The target was a glyoxalase-like domain-containing protein from Tsukamurella.

Target sequence: MSAGFPLVTVLIRPDDEPRVTASIGDRLDASAALFEFASSPEDPSLLRQWAIEHPGTPPADRRCRVLWARFDEADLQRVAEAAIDVLSPHARGENEAILAGREVRVTPDEFPWYAHVPLWELVDVP

Starting minibinder sequence: MKDYTKEEFEEMKEFIREALKKYKKYKEKSKGIEITYEFFKDVLLIENHSPAFTLAFKEVEEELNQ

Backbone model:
């Protein structure tokens, strides 16, 4: 990716990939073509998250995919925020409720994910 | 009552303390890519979305404001 950066690794069905890229593009008023899913090695952590959050429901044809964004690195935060809001659309509101002392049943993510590169660079310091 | 032990909660707090130390170190070094504290917090809370983790984060923030 000559002008791109990885955002997240996602456990996602192939049929859902265009909908996700379109939704992120819509939030940024940008073309879905600026996003691309690429192959990733199978990641046991995302499969464990799926099993915990969706007990009794197999992951079906979900695969681990890296979501790449072809944006300027200066836009990383803005682009990542849009992606996270598409992938976990209920999380901000649920976190707000938890902090206000309300009992909340958190909504499992349809596409379990974890953040990529910029956060790992922050945590790689010994 | 939610499904976490006292040990699990303290482990979450230690994880959060380490993550916040690394963020502070990043900000001191001016690594180029600008990441705000609120974005860093949002990623952690959303990536580790659970009532226990969110409450643990709040407790760590309160400790650091002391």
């Amino acid at each position: 990716m000559s002008a791109g950066f990885p955002l997240v690794t996602v456990l996602i069905r192939p049929d859902d990939e265009p909908r996700v890229t379109a939704s992120i593009g819509d939030r940024l008023d940008a073309s879905a073509a600026l996003f691309e899913f690429a192959s990733s090695p199978e990641d046991p952590s995302l499969l464990r998250q799926w099993a915990i959050e969706h007990p009794g429901t197999p992951p079906a044809d979900r695969r681990c995919r890296v979501l790449w964004a072809r944006f300027d690195e200066a836009d990383l935060q803005r682009v990542a925020e849009a992606a996270i809001d598409v992938l976990s659309p209920h999380a901000r509101g649920e976190n707000e409720a938890i902090l206000a002392g309300r009992e909340v049943r958190v909504t499992p993510d349809e596409f379990p994910w974890y953040a990529h590169v910029p956060l790992w660079e922050l945590v790689d310091v010994p | 009552m939610k499904d976490y032990t006292k040990e699990e909660f303290e482990e979450m707090k230690e994880f959060i303390r380490e993550a916040l130390k690394k963020y502070k170190k990043y900000k001191e070094k001016s690594k180029g890519i600008e990441i705000t504290y609120e974005f860093f917090k949002d990623v952690l809370l959303i990536e580790n979305h659970s009532p226990a983790f969110t409450l643990a984060f709040k407790e760590v923030e309160e400790e650091l404001n002391q």

Every structure here was predicted, and every verdict on binding was computed from those models rather than measured.

With K25Y and I35L, the binder's predicted affinity for the target stayed about where it was. In helix 1, Lys25 had only grazed target Val125, whereas tyrosine rested against Val125 and Pro126. In the binder's loop, Leu35 settled against target Gln77, which isoleucine had just brushed. The extra contact brought no evident benefit, so the starting design remained the current lead.

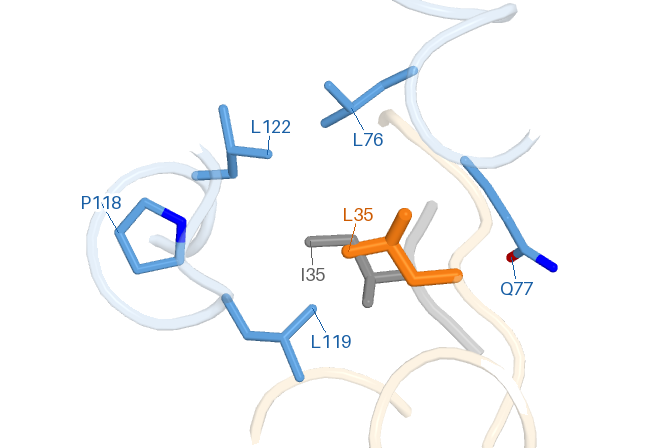
I35L near target Leu76, Gln77 and Leu122, with the old side chain gray, the new one orange and target residues blue, as in all the close-ups. Each close-up shows one of several predicted models, with close polar atoms joined by dashes; the text follows the consensus of the predictions, so the two can differ.

According to the prediction, the M1Q and I46A variant bound better than the current lead. Neither residue at binder position 1 made lasting contact. In helix 2, Ile46 had touched target Ile84, Ala91, Arg92 and Trp113, and alanine kept only Trp113. However, binder Phe40 and Val43 now reached target Trp120, and binder Leu45 reached target Asn95. The smaller side chain may have let the whole helix seat more comfortably, although it was not tested alone. Both mutations were carried forward.

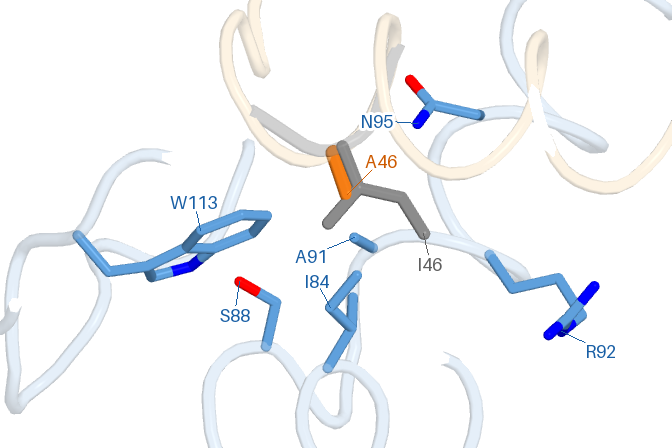
I46A beside target Ile84, Ala91, Arg92 and Trp113.

K22Y with T54M probably impaired binding severely, going by the model. In helix 1, tyrosine gave up the salt bridge from Lys22 to target Asp124. In helix 3, methionine still lay against target Asn95, Ile98 and Leu99, but lacked the hydroxyl for threonine's hydrogen bond to Asn95. The salt bridge between binder Asp42 and target Arg92 also disappeared, so lost polar pairings seemed a likely cause.

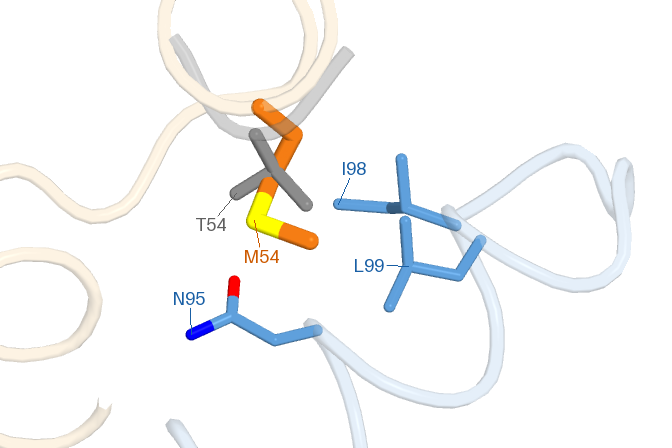
T54M against target Asn95, Ile98 and Leu99.

In the K22M and H49I variant, interaction with the target was predicted to be disfavoured. Binder Met22 lost the salt bridge to target Asp124 and only skimmed the surface. In the loop after helix 2, Ile49 occupied much the same patch as histidine but could not replace its hydrogen bonds to target Glu94 and Asn95. Either exchange of a polar group for a hydrophobic one could have been responsible.

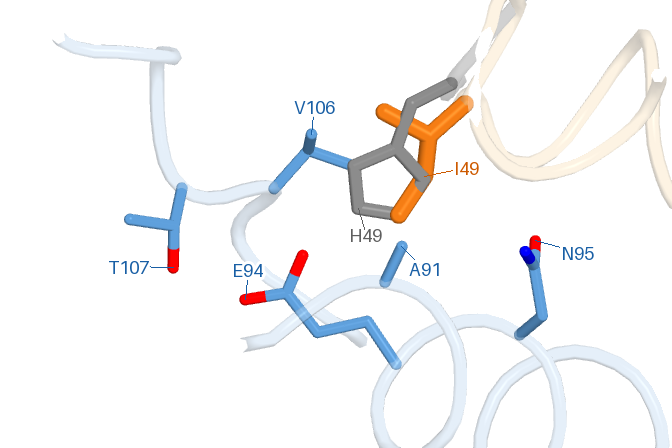
H49I among target Ala91, Glu94, Asn95 and Val106.

With I35E and T36L, computed affinity fell sharply, and the binder could not be placed reliably on the target. In the current lead, loop residue Ile35 had leaned on target Leu119, while Thr36 hydrogen-bonded to target Gln77 through both backbone and side chain. Putting a charge on a hydrophobic contact while removing the neighbouring hydroxyl plausibly loosened this loop's hold.

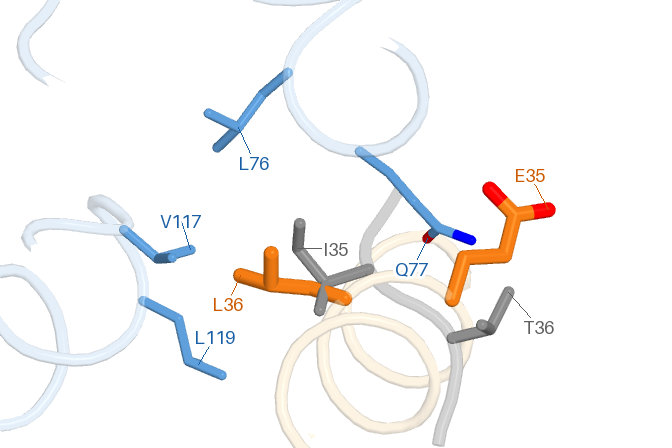
I35E and T36L overlaid on the earlier design's pose, near target Leu76, Gln77 and Leu119.

The prediction had the V43W and N48H variant binding better than the current lead. In helix 2, Val43 had touched only target Ile84 and Trp120. Tryptophan spread across target Leu7, Val8, Ala80, Ile84, Trp113, Ala115 and Leu119, suggesting a hydrophobic pocket between strands and helices that valine was too small to fill. Binder position 48 had no persistent contact before or after, which made the indole the likelier contributor, though the two changes were never separated. This variant became the current lead.

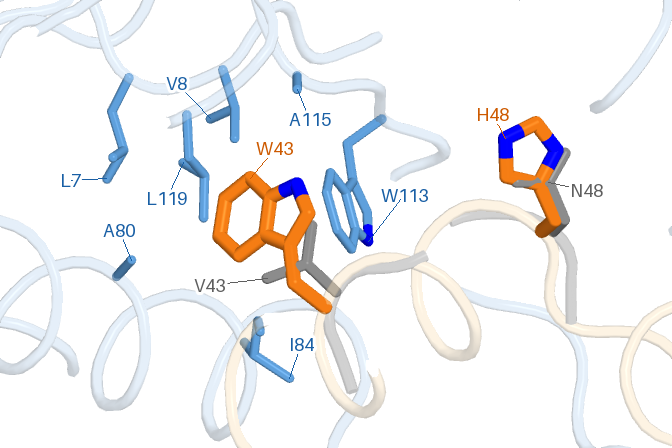
V43W and N48H, with target Leu7, Val8, Ile84, Trp113 and Leu119.

A19S with I35Y probably made no real difference to modelled binding. In helix 1, serine just brushed target Trp120, as alanine had. Binder Tyr35 exchanged isoleucine's contacts with target Leu76 and Leu119 for one with Trp120 and a backbone hydrogen bond to Gln77. Like the earlier leucine, it suggested that this loop position accepted various bulky, largely hydrophobic residues. Neither mutation was kept.

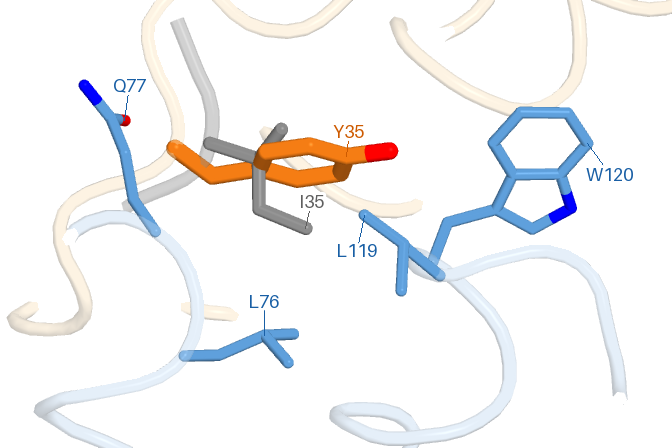
I35Y near target Leu76, Gln77, Leu119 and Trp120.

In the H49N and P51F variant, interaction with the target was predicted to be favoured. Binder His49 had sat by target Ala91 and Val106 and bonded to Glu94. Asparagine took different partners, hydrogen-bonding to target Glu53 and the backbone of Thr107. In helix 3, Phe51 kept proline's contact with target Ile98 and reached Glu103 in place of Val106. Binder Lys41 also picked up target Leu99, although some helix 3 contacts faded. The new amide bonds, the broader ring or both may have helped, and both mutations joined the current lead.

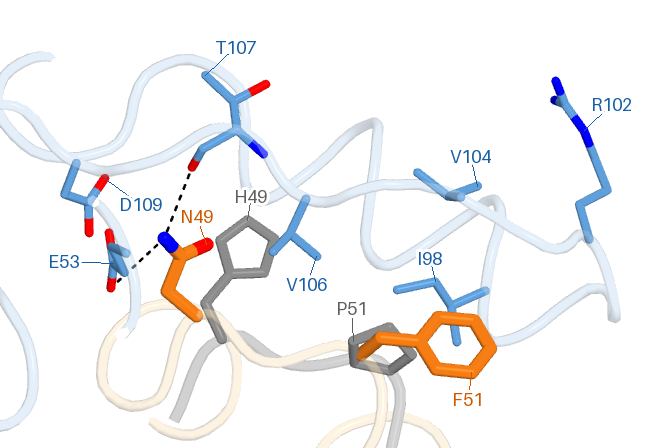
H49N and P51F, with target Glu53, Ile98, Val106 and Thr107.

With D42I and L45A, predicted affinity dropped steeply, and no dependable binding arrangement emerged. Both positions lay in helix 2, where Asp42 had formed the salt bridge to target Arg92 and Leu45 had rested on target Asn95. Isoleucine cannot pair with a charge and alanine has little reach, so the helix presumably lost support at both points.

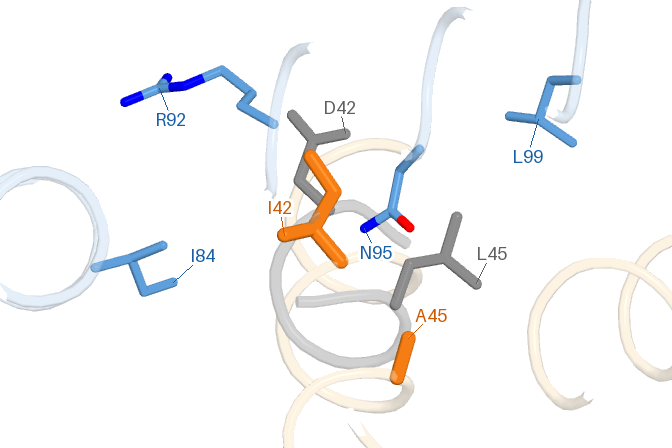
D42I and L45A beside target Ile84, Arg92, Asn95 and Leu99.

According to the model, the L45R and N49Y variant bound far worse than the current lead. Binder Arg45 made only glancing contact with target Asn95, where leucine had sat steadily. Binder Tyr49 left target Glu53 and Thr107 for the patch around Ala91 and Glu94 that histidine once used. Its hydrogen bond to Glu94 apparently did not make up for what the two positions had surrendered.

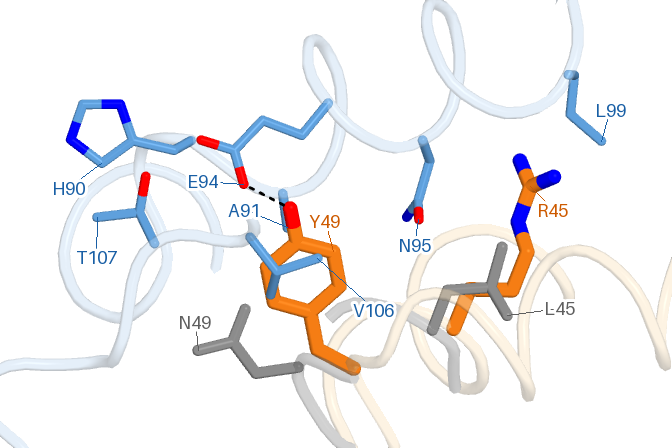
N49Y and L45R, with target Ala91, Glu94, Asn95, Leu99 and Val106.

K22F with F39R probably did serious harm to binding, as the prediction no longer settled on a trustworthy complex. Binder Lys22 had by now been lying against target Trp120. Phe39, in helix 2, had covered target Gln77, Ala80, Glu81 and Leu119. Despite the nearby glutamate, a flexible, charged arginine may have been a poor substitute for that flat nonpolar ring.

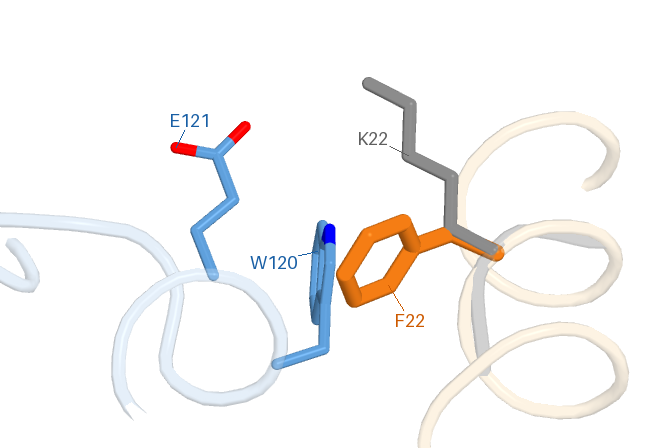
K22F overlaid on the earlier design's pose, beside target Trp120 and Glu121.

In the I35S and L55F variant, the computed interaction was strongly disfavoured, and the binder's placement became uncertain. Ile35 in the binder's loop had contacted target Leu76, while Leu55 in helix 3 scarcely met target Ile98. Serine may have stripped useful hydrophobic surface from the loop, consistent with the earlier glutamate variant, but crowding by the new phenylalanine could not be excluded.

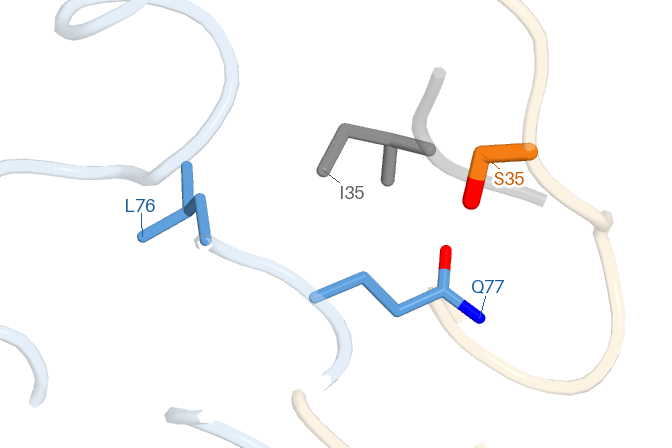
I35S superimposed on the earlier design's pose, near target Leu76 and Gln77.

With F39H and L55T, expected affinity fell a long way, and the model offered no credible docking. Histidine kept a ring at binder position 39, but a smaller and more polar one, perhaps ill suited to target Ala80 and Leu119. Binder Leu55 had offered little contact to lose, although a beta-branched threonine could have unsettled helix 3.

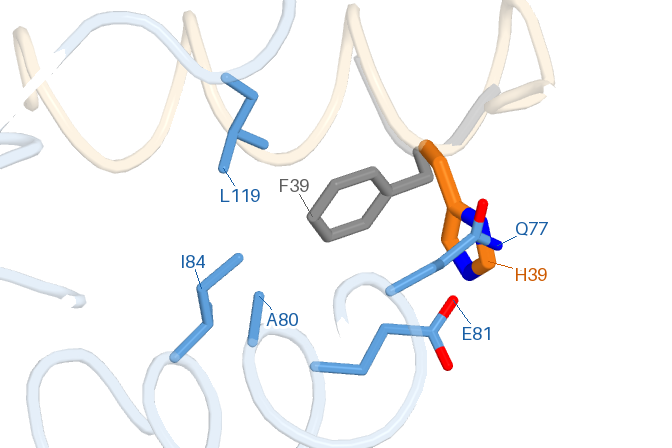
F39H placed on the earlier design's pose, among target Gln77, Ala80, Glu81 and Leu119.

The Y26V and E47F variant was predicted to bind worse than the current lead. In helix 1, valine traded tyrosine's contact with target Trp120 for Leu119, Leu122 and Val123. In helix 2, Phe47 still lay against target Trp113 and Tyr114 but lost glutamate's hydrogen bond to the Ala115 backbone. Binder Trp43 also lost touch with target Val8 and Ala80. Glutamate may therefore have been helping to position the helix, even in such aromatic surroundings.

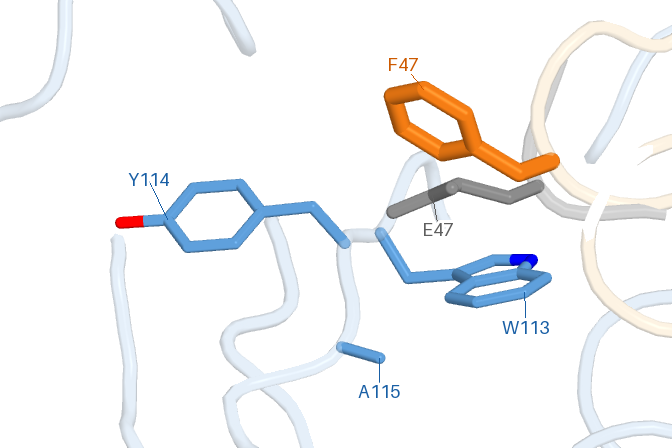
E47F against target Trp113, Tyr114 and Ala115.

D42Y with T54Y probably weakened binding greatly, by the computed comparison. Binder Tyr42 contacted target Ile84, Ala91 and Arg92 and hydrogen-bonded to Asp85, but the salt bridge was gone. Binder Tyr54 lost both the hydrogen bond to target Asn95 and the contact with Leu99. Binder Lys41 and Leu45 came away from that same target helix, as though the large rings were propping the surfaces apart.

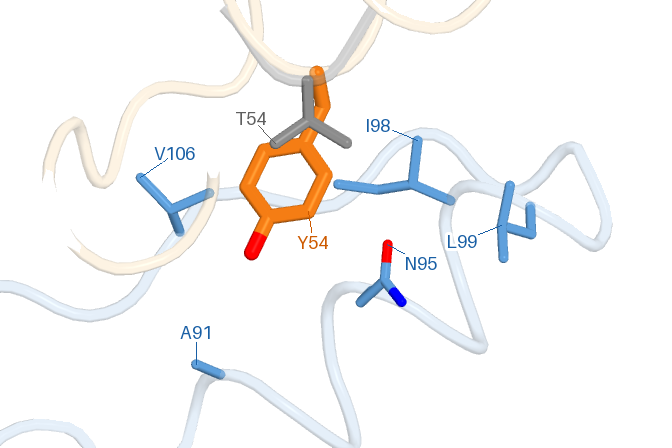
T54Y beside target Asn95, Ile98 and Leu99.

For the L45F and K58A variant, the modelled interaction was heavily disfavoured, with no convincing bound position. Binder Leu45 had touched target Asn95, and Lys58 in helix 3 had touched target Leu99. Lysine's long carbon chain can serve as hydrophobic surface, which alanine would mostly remove, while phenylalanine may have fitted badly in leucine's place. The uncertain structure left both explanations open.

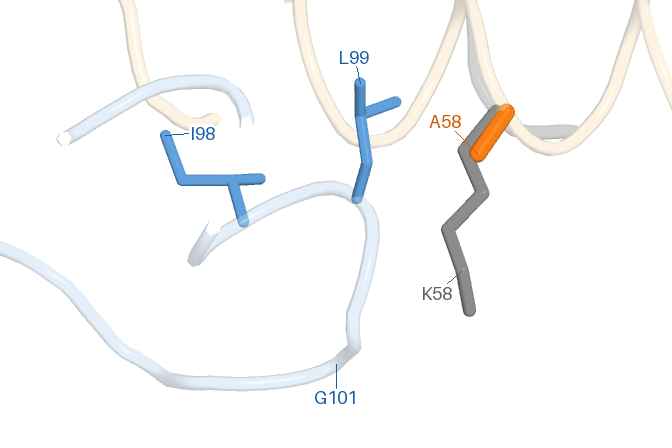
K58A overlaid on the earlier design's pose, near target Ile98, Leu99 and Gly101.

With F39W and A46Y, predicted affinity declined severely. Binder Trp39 retained target Gln77, Ala80 and Glu81 but missed Leu119. Binder Tyr46 touched target Ile84, Ala91, Arg92 and Trp113, just as the original isoleucine had. That fitted the idea that bulk at position 46 hindered the seating of helix 2, although the tryptophan might have shared the blame.

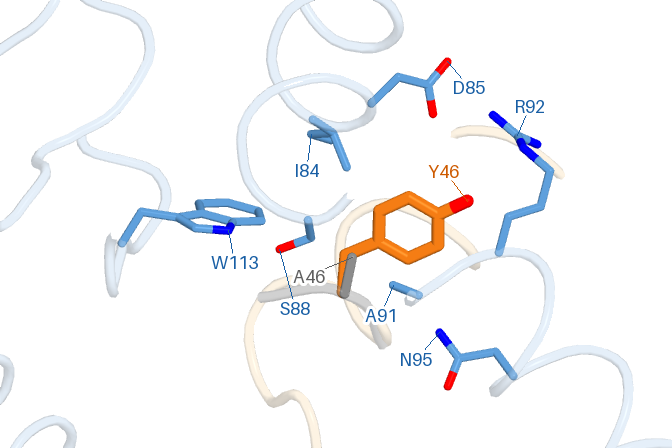
A46Y among target Ile84, Ala91, Arg92 and Trp113.

According to the prediction, the N49G and K58E variant bound much worse than the current lead, and its position on the target was unresolved. Glycine removed the amide of binder Asn49, the partner of target Glu53 and Thr107, and would make the loop floppier. Glutamate shortened the side chain next to target Leu99 and reversed its charge. Either could have mattered.

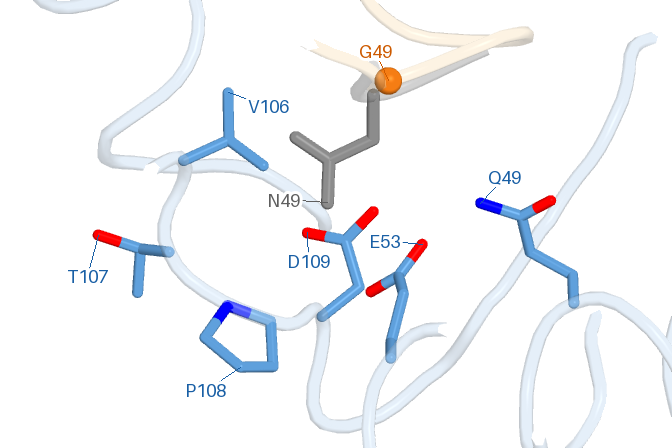
N49G superimposed on the earlier design's pose, near target Gln49, Glu53 and Thr107.

K22L with F39S probably impaired binding badly, and the prediction gave no reliable complex. Leucine replaced the binder lysine beside target Trp120, while serine removed the ring that had covered target Ala80 and Leu119. Every variant replacing binder Phe39 had fared very poorly, making serine the stronger suspect, though those replacing Lys22 had all lost ground too.

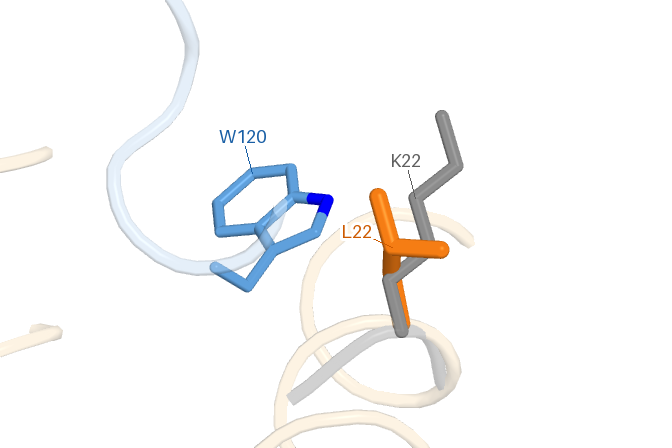
K22L placed on the earlier design's pose, beside target Trp120.

The best design overall carried M1Q, V43W, I46A, N48H, H49N and P51F. It was predicted to bind far better than the start, with a confidently modelled interface.

Final sequence: QKDYTKEEFEEMKEFIREALKKYKKYKEKSKGIEITYEFFKDWLLAEHNSFAFTLAFKEVEEELNQ

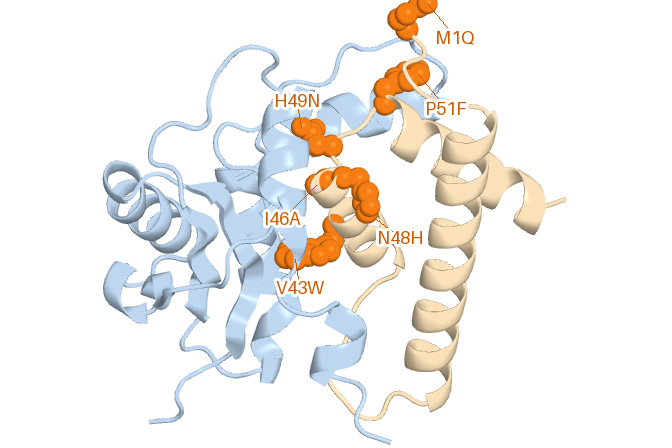
The whole final complex, with the target pale blue, the binder pale orange and side chains that differ from the start as orange spheres.

The predictions favoured an interface built around binder helix 2, with a large aromatic, Trp43, in the hydrophobic pocket by target Leu7, Ile84 and Trp113, and a small residue, Ala46, nearby. Binder Phe39 covered target Ala80 and Leu119, and binder Leu45 met target Asn95. On the flanks, the preferred binder had a bulky hydrophobic residue at 35, Lys22 and Tyr26 against target Trp120, Phe51 against target Ile98, and Lys58 against target Leu99.

They also favoured specific polar pairs: binder Thr36 with target Gln77, Asp42 with target Arg92, Glu47 with the target's Ala115 backbone, Asn49 with target Glu53 and Thr107, and Thr54 with target Asn95. The changes to avoid were trading those residues for hydrophobic bulk, enlarging position 46, replacing Phe39 or Leu45, and putting a small polar or charged residue at 35. Since the mutations always came in pairs, each single-position preference remained an inference.